Biochemist: A tyrosine on one of the target's helices lies against two phenylalanines of our nanobody. Before we change anything around it, here are the sequences.

The target, a replication initiator protein from Clostridium: MEEDLNKLKVIKRRRKSIVRSIVKSDIPNFKSIYAKILYLELEKRKPSTDFEISLEELKHILMVPNLAYVYSHLRLRVLDNIIKEFNEVNSPLQFSYEIIRENEKDMVKFKIKYI

The starting nanobody: QVQLVESGGGLVQPGGSLRLSCAASGFTLEDYDTAWFRQAPGKEREGVSWLNPQGILITYVDSVKDRFTISRHNANNTVYLQMNMLKPEDTAIYYCAAAVFAFYWGDPSSYDYWGQGTQVTVSS

Computed backbone of the complex, before any changes:
Amino acid sequence: MEEDLNKLKVIKRRRKSIVRSIVKSDIPNFKSIYAKILYLELEKRKPSTDFEISLEELKHILMVPNLAYVYSHLRLRVLDNIIKEFNEVNSPLQFSYEIIRENEKDMVKFKIKYI
Amino acid sequence: QVQLVESGGGLVQPGGSLRLSCAASGFTLEDYDTAWFRQAPGKEREGVSWLNPQGILITYVDSVKDRFTISRHNANNTVYLQMNMLKPEDTAIYYCAAAVFAFYWGDPSSYDYWGQGTQVTVSS
Repeated sequence: MEEDLNKLKVIKRRRKSIVRSIVKSDIPNFKSIYAKILYLELEKRKPSTDFEISLEELKHILMVPNLAYVYSHLRLRVLDNIIKEFNEVNSPLQFSYEIIRENEKDMVKFKIKYI
Repeated sequence: QVQLVESGGGLVQPGGSLRLSCAASGFTLEDYDTAWFRQAPGKEREGVSWLNPQGILITYVDSVKDRFTISRHNANNTVYLQMNMLKPEDTAIYYCAAAVFAFYWGDPSSYDYWGQGTQVTVSS
């Protein structure tokens, strides 16, 4: 009960933070909200040029649905589409990624370029 | 067996309000992207509003921002569109749609399920 209430509080704070950041941000005019979310996530990591994150945490950050899509859908349909959109809008922040398996977990290794 | 049924359309004067409902059966809206689309005479179907499965992410087309509000009541498995300050250019058939995943929220080809539509007419 108390843990469930704490989870709801965290979710509500995250929702408000994401919505406010998207509305107030001076970010490129992406069509997909997933591109906006990832841009903001990468931007707050300046000046890092690389980092690793688990696929599960990335799905959580992007709020990708939990339906029966496997991790390959995140790679093929979401991340590749986001890269395409970053290029199309000439985003000042660009990235590439690779999926690697570490300690029985799928990890995403980002490489970030700042213009 | 899977259905989306819209209701609440009608004729309204400019500046008026309507609330559209979309009741889902055969599946749980909490598992799907849900969107409202509209199609005016002679025009292509356009996205109006979108709500992600978690109920956290919401988007509107610019022309309806601050006038329309999407919401979902999970207990009733129903999504709503509250339309305020209606204009003649809002006249259209409004459709409810659901998708397993819509990377581009306003792209009709991403949606797997569609309602039959409900007419909204804004006329002076």

Structural biologist: That is the target's Tyr34, and the binder's Phe101 and Phe103 reach it from CDR3, while CDR2 lies against Ile33, Met63 and their neighbors. Numbering runs sequentially along each chain, without an antibody scheme. Every structure and outcome here is computed, with no measured affinity behind it.

Biochemist: What does F103T do to the starting design?

Structural biologist: The binder's Phe103 rests against the target's Ser32, Tyr34, Val78, Asn81 and Ile82, and its backbone hydrogen-bonds to Ser32. With threonine, the predicted effect is strongly negative. The model finds no reliable way to dock the mutant, probably because a short, partly polar side chain cannot cover the greasy surface that the ring does.

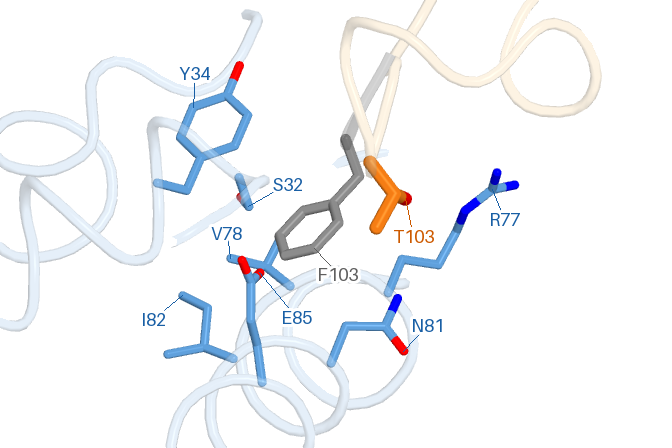
F103T near the target's Ser32, Tyr34, Val78 and Ile82, with the old side chain gray, the new one orange and target residues blue. These views use one predicted model apiece and draw its polar contacts as dashes; the text goes by what most predictions agree on, which may be fewer bonds.

Biochemist: And L57Y, over in CDR2?

Structural biologist: The binder's Leu57 nestles against the target's Ile33 and Met63. Tyrosine is predicted to be deleterious, and the placement of the nanobody becomes uncertain. A rigid ring tipped with a hydroxyl may fit poorly between those nonpolar side chains.

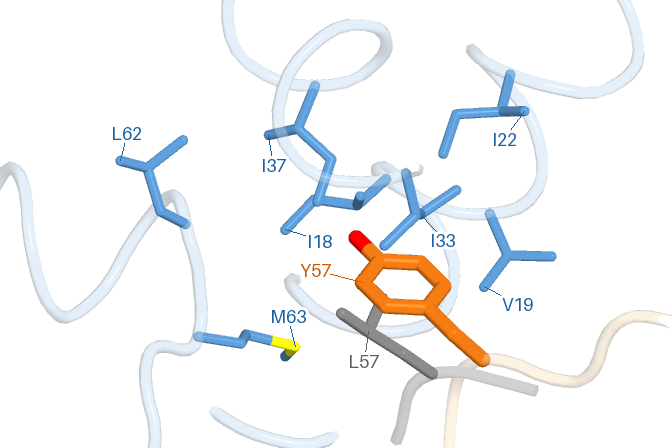
L57Y with the target's Val19, Ile33, Ile37 and Met63.

Biochemist: What about L57A at the same position?

Structural biologist: That trims the leucine touching Ile33 and Met63 to a methyl group. This mutant is much less likely to bind, by the model, and has no dependable docking arrangement. Since tyrosine costs less than alanine, I infer that underfilling this spot matters more than overfilling it.

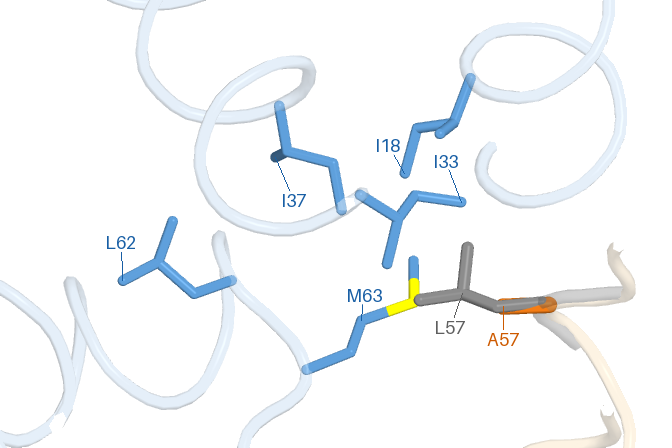
L57A laid onto the earlier design's pose, near the target's Ile33, Ile37 and Met63.

Biochemist: How does G106D fare?

Structural biologist: The binder's Gly106 is in CDR3 and makes no consistent contact with the target. Aspartate is favored by the calculation, so this mutant becomes the working design. Asp106 has no regular partner on the target either, so contacts don't explain the gain. It might restrict a flexible loop, or its charge might suit a target rich in lysine and arginine, but both are guesses.

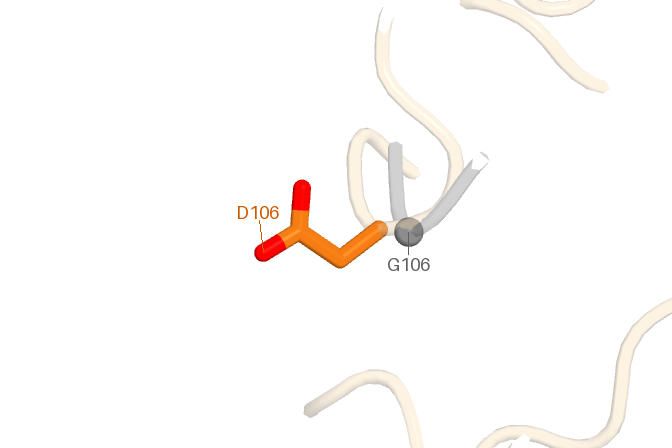
G106D, with no target residue close enough to be drawn.

Biochemist: With Asp106 in place, what happens with P53G?

Structural biologist: The binder's Pro53, in CDR2, leans on Pro65 in a target loop. The glycine mutant is predicted to bind worse than the working design. Position 53 no longer keeps in touch with the target. Glycine removes the nonpolar ring and frees the backbone, and either could account for the loss.

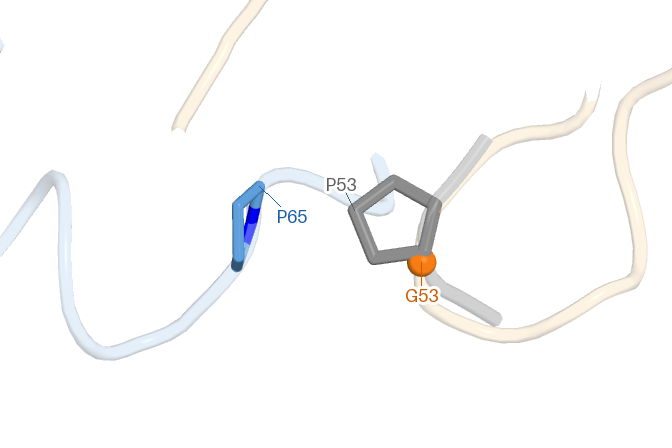
P53G beside the target's Pro65.

Biochemist: Where does I56N leave us?

Structural biologist: The binder's Ile56 lies against the target's Arg15 and Met63. The substitution is disfavored by the calculation. Asparagine only grazes Arg15, Val19 and Met63. Arginine has a hydrocarbon stem beneath its charged tip, so this patch probably offers more to a nonpolar side chain than to a small amide.

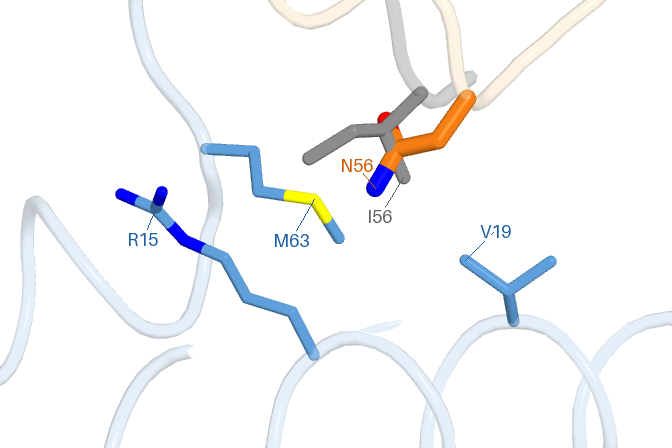
I56N with the target's Arg15, Val19 and Met63.

Biochemist: And N52M?

Structural biologist: The binder's Asn52, also in CDR2, just brushes the target's Met63. For methionine the predicted effect is negative, even though the new side chain settles against both Tyr34 and Met63. The contacts don't account for that. Perhaps asparagine helps shape the loop; in any case, touching more of the target does not guarantee a better prediction.

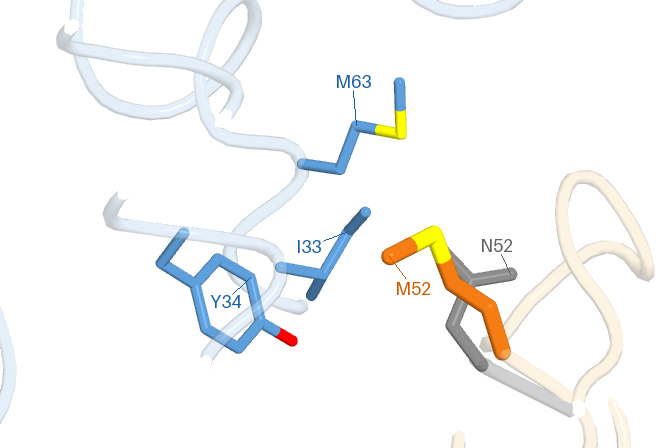
N52M near the target's Ile33, Tyr34 and Met63.

Biochemist: Back in CDR3, what does the model make of F101D?

Structural biologist: In the working design, the binder's Phe101 contacts the target's Tyr34, Pro65, Arg77 and Val78. Aspartate is predicted to be highly deleterious, and no trustworthy complex emerges. Although Arg77 could in principle pair with a carboxylate, the other neighbors are largely nonpolar. Losing the ring and pressing a charge against them probably costs far more than such a pairing could return.

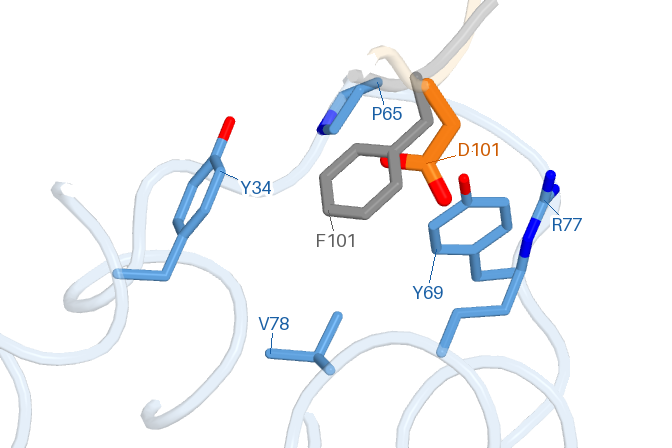
F101D laid onto the earlier design's pose, among the target's Tyr34, Pro65, Arg77 and Val78.

Biochemist: What about F103V?

Structural biologist: This replaces the ring that spans Ser32, Tyr34, Val78, Asn81 and Ile82 with a small hydrocarbon branch. The mutant is predicted to bind far worse, and the model cannot place it with any certainty. Valine is about the size of threonine but lacks the hydroxyl, so nonpolar character alone seems insufficient here. The position probably needs reach and breadth too.

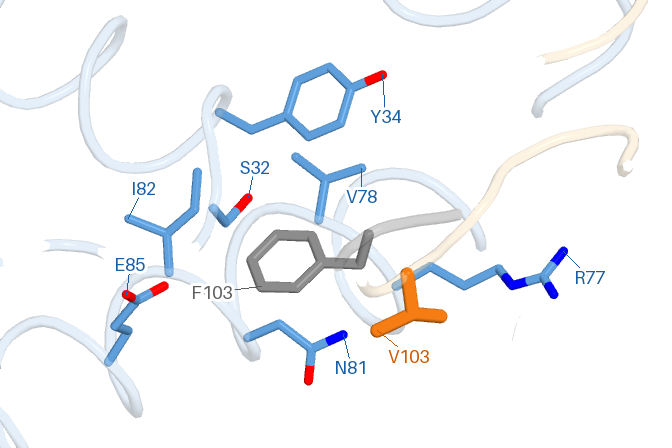
F103V laid onto the earlier design's pose, near the target's Ser32, Tyr34, Val78 and Ile82.

Biochemist: How does Q54F come out?

Structural biologist: The binder's Gln54, in CDR2, touches only the target's Met63 in the working design. With phenylalanine the predicted effect is positive, and the working design now carries both Phe54 and Asp106. The ring keeps Met63 and extends to Arg15, Val64 and Pro65. It likely helps by covering a nonpolar stretch of target loop and bridging it to the helix that bears Arg15.

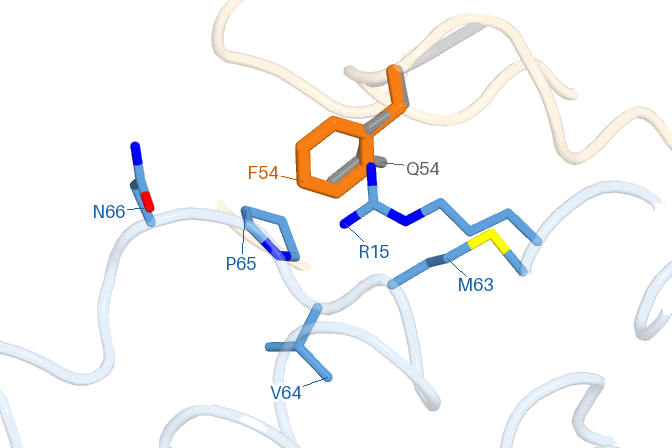
Q54F with the target's Arg15, Met63, Val64 and Pro65.

Biochemist: On that background, what does I56R do?

Structural biologist: The binder's Ile56 now sits against the target's Arg15 and Val19. Arginine is strongly disfavored by the calculation. It makes only glancing contact with Arg15, and although the binder's Asn52 gains a hydrogen bond to Tyr34, its Pro53 comes away from Pro65. Like asparagine, arginine gives up a compact nonpolar surface, and repulsion from Arg15 may add to the penalty.

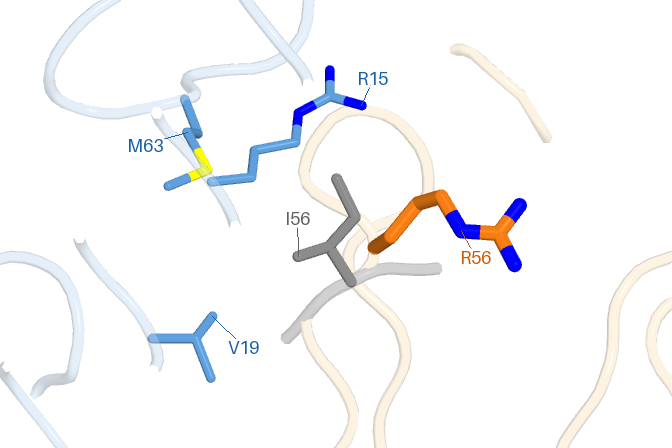
I56R near the target's Arg15, Val19 and Met63.

Biochemist: And Y104L?

Structural biologist: The binder's Tyr104, in CDR3, lies along the target's Lys31 and Ser32. Leucine is predicted to be neutral, so the working design keeps its tyrosine. The leucine reaches the same residues, which suggests that neither the aromatic ring nor the hydroxyl is essential there.

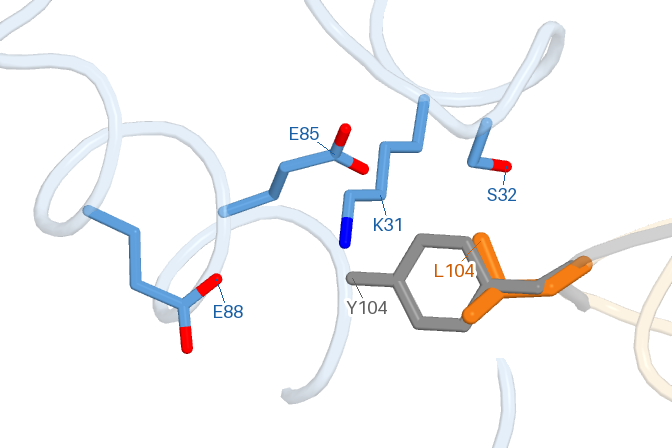
Y104L with the target's Lys31, Ser32, Glu85 and Glu88.

Biochemist: What is the prediction for F103Q?

Structural biologist: In the current working design, Phe103 meets the target's Ser32, Tyr34, Asn81 and Ile82, still with its backbone hydrogen bond to Ser32. The glutamine mutant is far less likely to bind, by the model, and its position on the target is unresolved. Glutamine is longer than valine or threonine, but a flexible chain ending in an amide is apparently no substitute for a broad, nonpolar face.

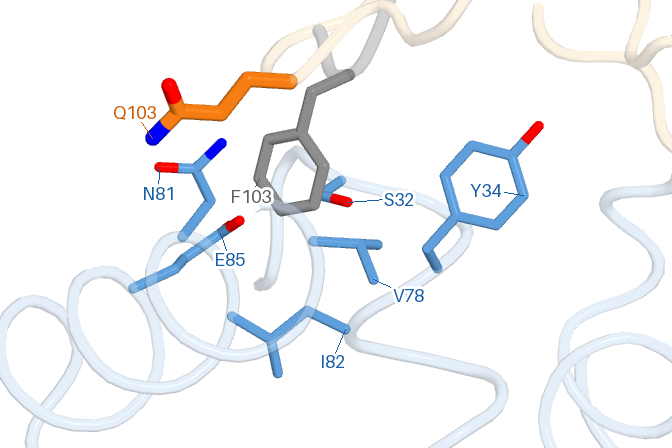
F103Q among the target's Ser32, Tyr34, Asn81 and Ile82.

Biochemist: How about L57P?

Structural biologist: The binder's Leu57 is still against the target's Ile33 and Met63. Proline has a large negative predicted effect. It touches Val19 instead of either former partner, and the binder's neighboring Ile56 loses Arg15. Like alanine, proline lacks leucine's reach, and its constrained backbone may also distort this part of CDR2.

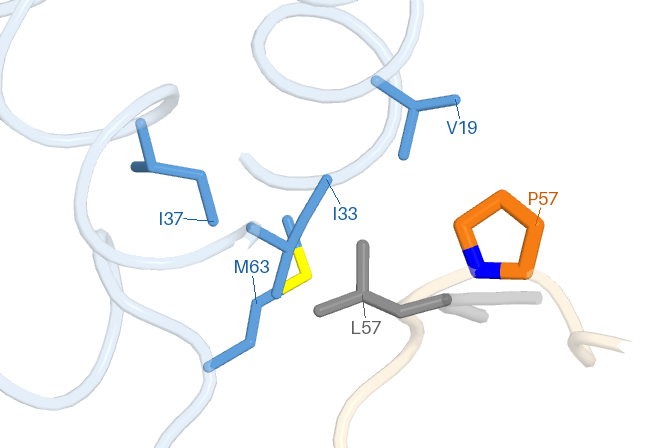
L57P with the target's Val19, Ile33, Ile37 and Met63.

Biochemist: And F103S?

Structural biologist: Serine takes the place of the ring lying on Ser32, Tyr34, Asn81 and Ile82. The calculation disfavors it heavily and yields no convincing docked structure. Threonine, valine, glutamine and serine could all, in principle, make the backbone hydrogen bond to Ser32. The bulky ring is what they all lack, so it probably holds the backbone where that bond can form.

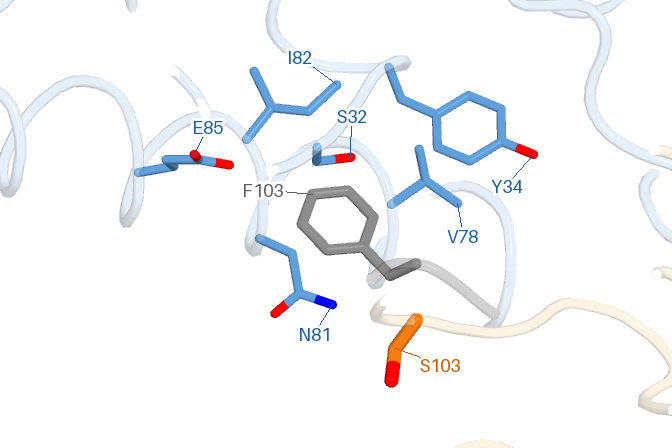
F103S laid onto the earlier design's pose, near the target's Ser32, Tyr34, Asn81 and Ile82.

Biochemist: What comes of P53N?

Structural biologist: This changes the binder proline that rests on the target's Pro65. The mutant is predicted to bind much worse. Asparagine only skims Pro65, and the loop's contacts shift: the binder's Gly55 gains a backbone hydrogen bond to Arg15 and its Ile56 reaches the target's Ile11 and Arg14, while Phe54 loses Arg15. Taken with the glycine result, this suggests that Pro53 both supplies a nonpolar contact and keeps its neighbors aligned.

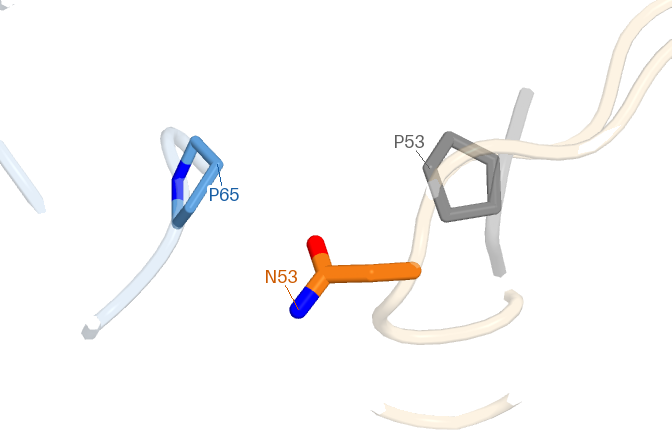
P53N beside the target's Pro65.

Biochemist: What does V100I do?

Structural biologist: The binder's Val100, in CDR3, touches the target's Leu67. By the model, the isoleucine mutant is about as likely to bind as the working design, so valine stays. Isoleucine makes only faint contact with Pro65 and no longer leans on Leu67, which suggests that the Leu67 contact contributes little.

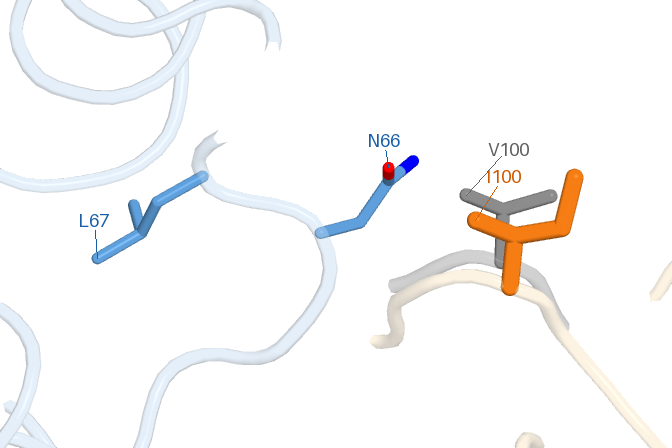
V100I near the target's Asn66 and Leu67.

Biochemist: Which design comes out best overall?

Structural biologist: The one carrying G106D and Q54F. It is predicted to bind far better than the starting nanobody, though the modelled interface is only moderately certain.

Its sequence: QVQLVESGGGLVQPGGSLRLSCAASGFTLEDYDTAWFRQAPGKEREGVSWLNPFGILITYVDSVKDRFTISRHNANNTVYLQMNMLKPEDTAIYYCAAAVFAFYWDDPSSYDYWGQGTQVTVSS

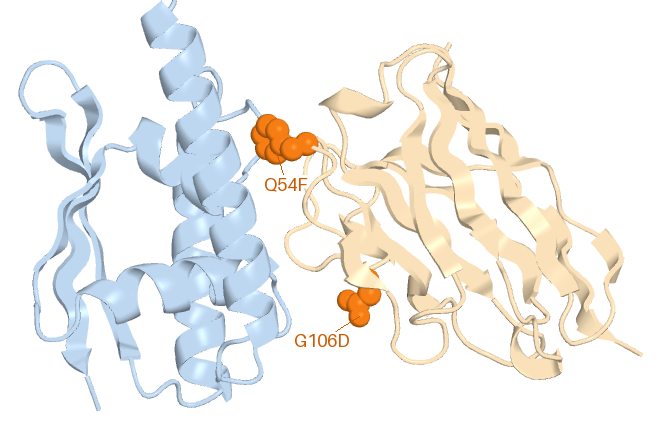
The whole final complex, with the target pale blue, the binder pale orange and the side chains changed from the start, Phe54 and Asp106, as orange spheres.

Biochemist: So what does this target want from a binder?

Structural biologist: The predictions favor broad nonpolar coverage from both loops. In the binder's CDR3, that means Phe103 against the target's Ser32, Tyr34, Asn81 and Ile82, with its backbone bonded to Ser32, and Phe101 against Tyr34, Val64, Pro65 and Val78. In CDR2, they favor Pro53 on Pro65, an aromatic ring at 54 across Arg15 and Met63 to Pro65, a branched hydrocarbon at 56 beside Arg15 and Val19, and a leucine-sized one at 57 against Ile33 and Met63. The binder's Trp50 also touches Ile33, but its importance is untested. Aspartate is preferred to glycine at 106 despite making no lasting contact, while positions 100 and 104 each tolerate the nonpolar replacement tried.

The predictions argue against small or polar side chains at 103, a negative charge at 101, and polar or positive ones at 56. They also disfavor alanine, proline or tyrosine at 57, glycine or asparagine at 53, and methionine at 52, even where the substitution brings new contacts.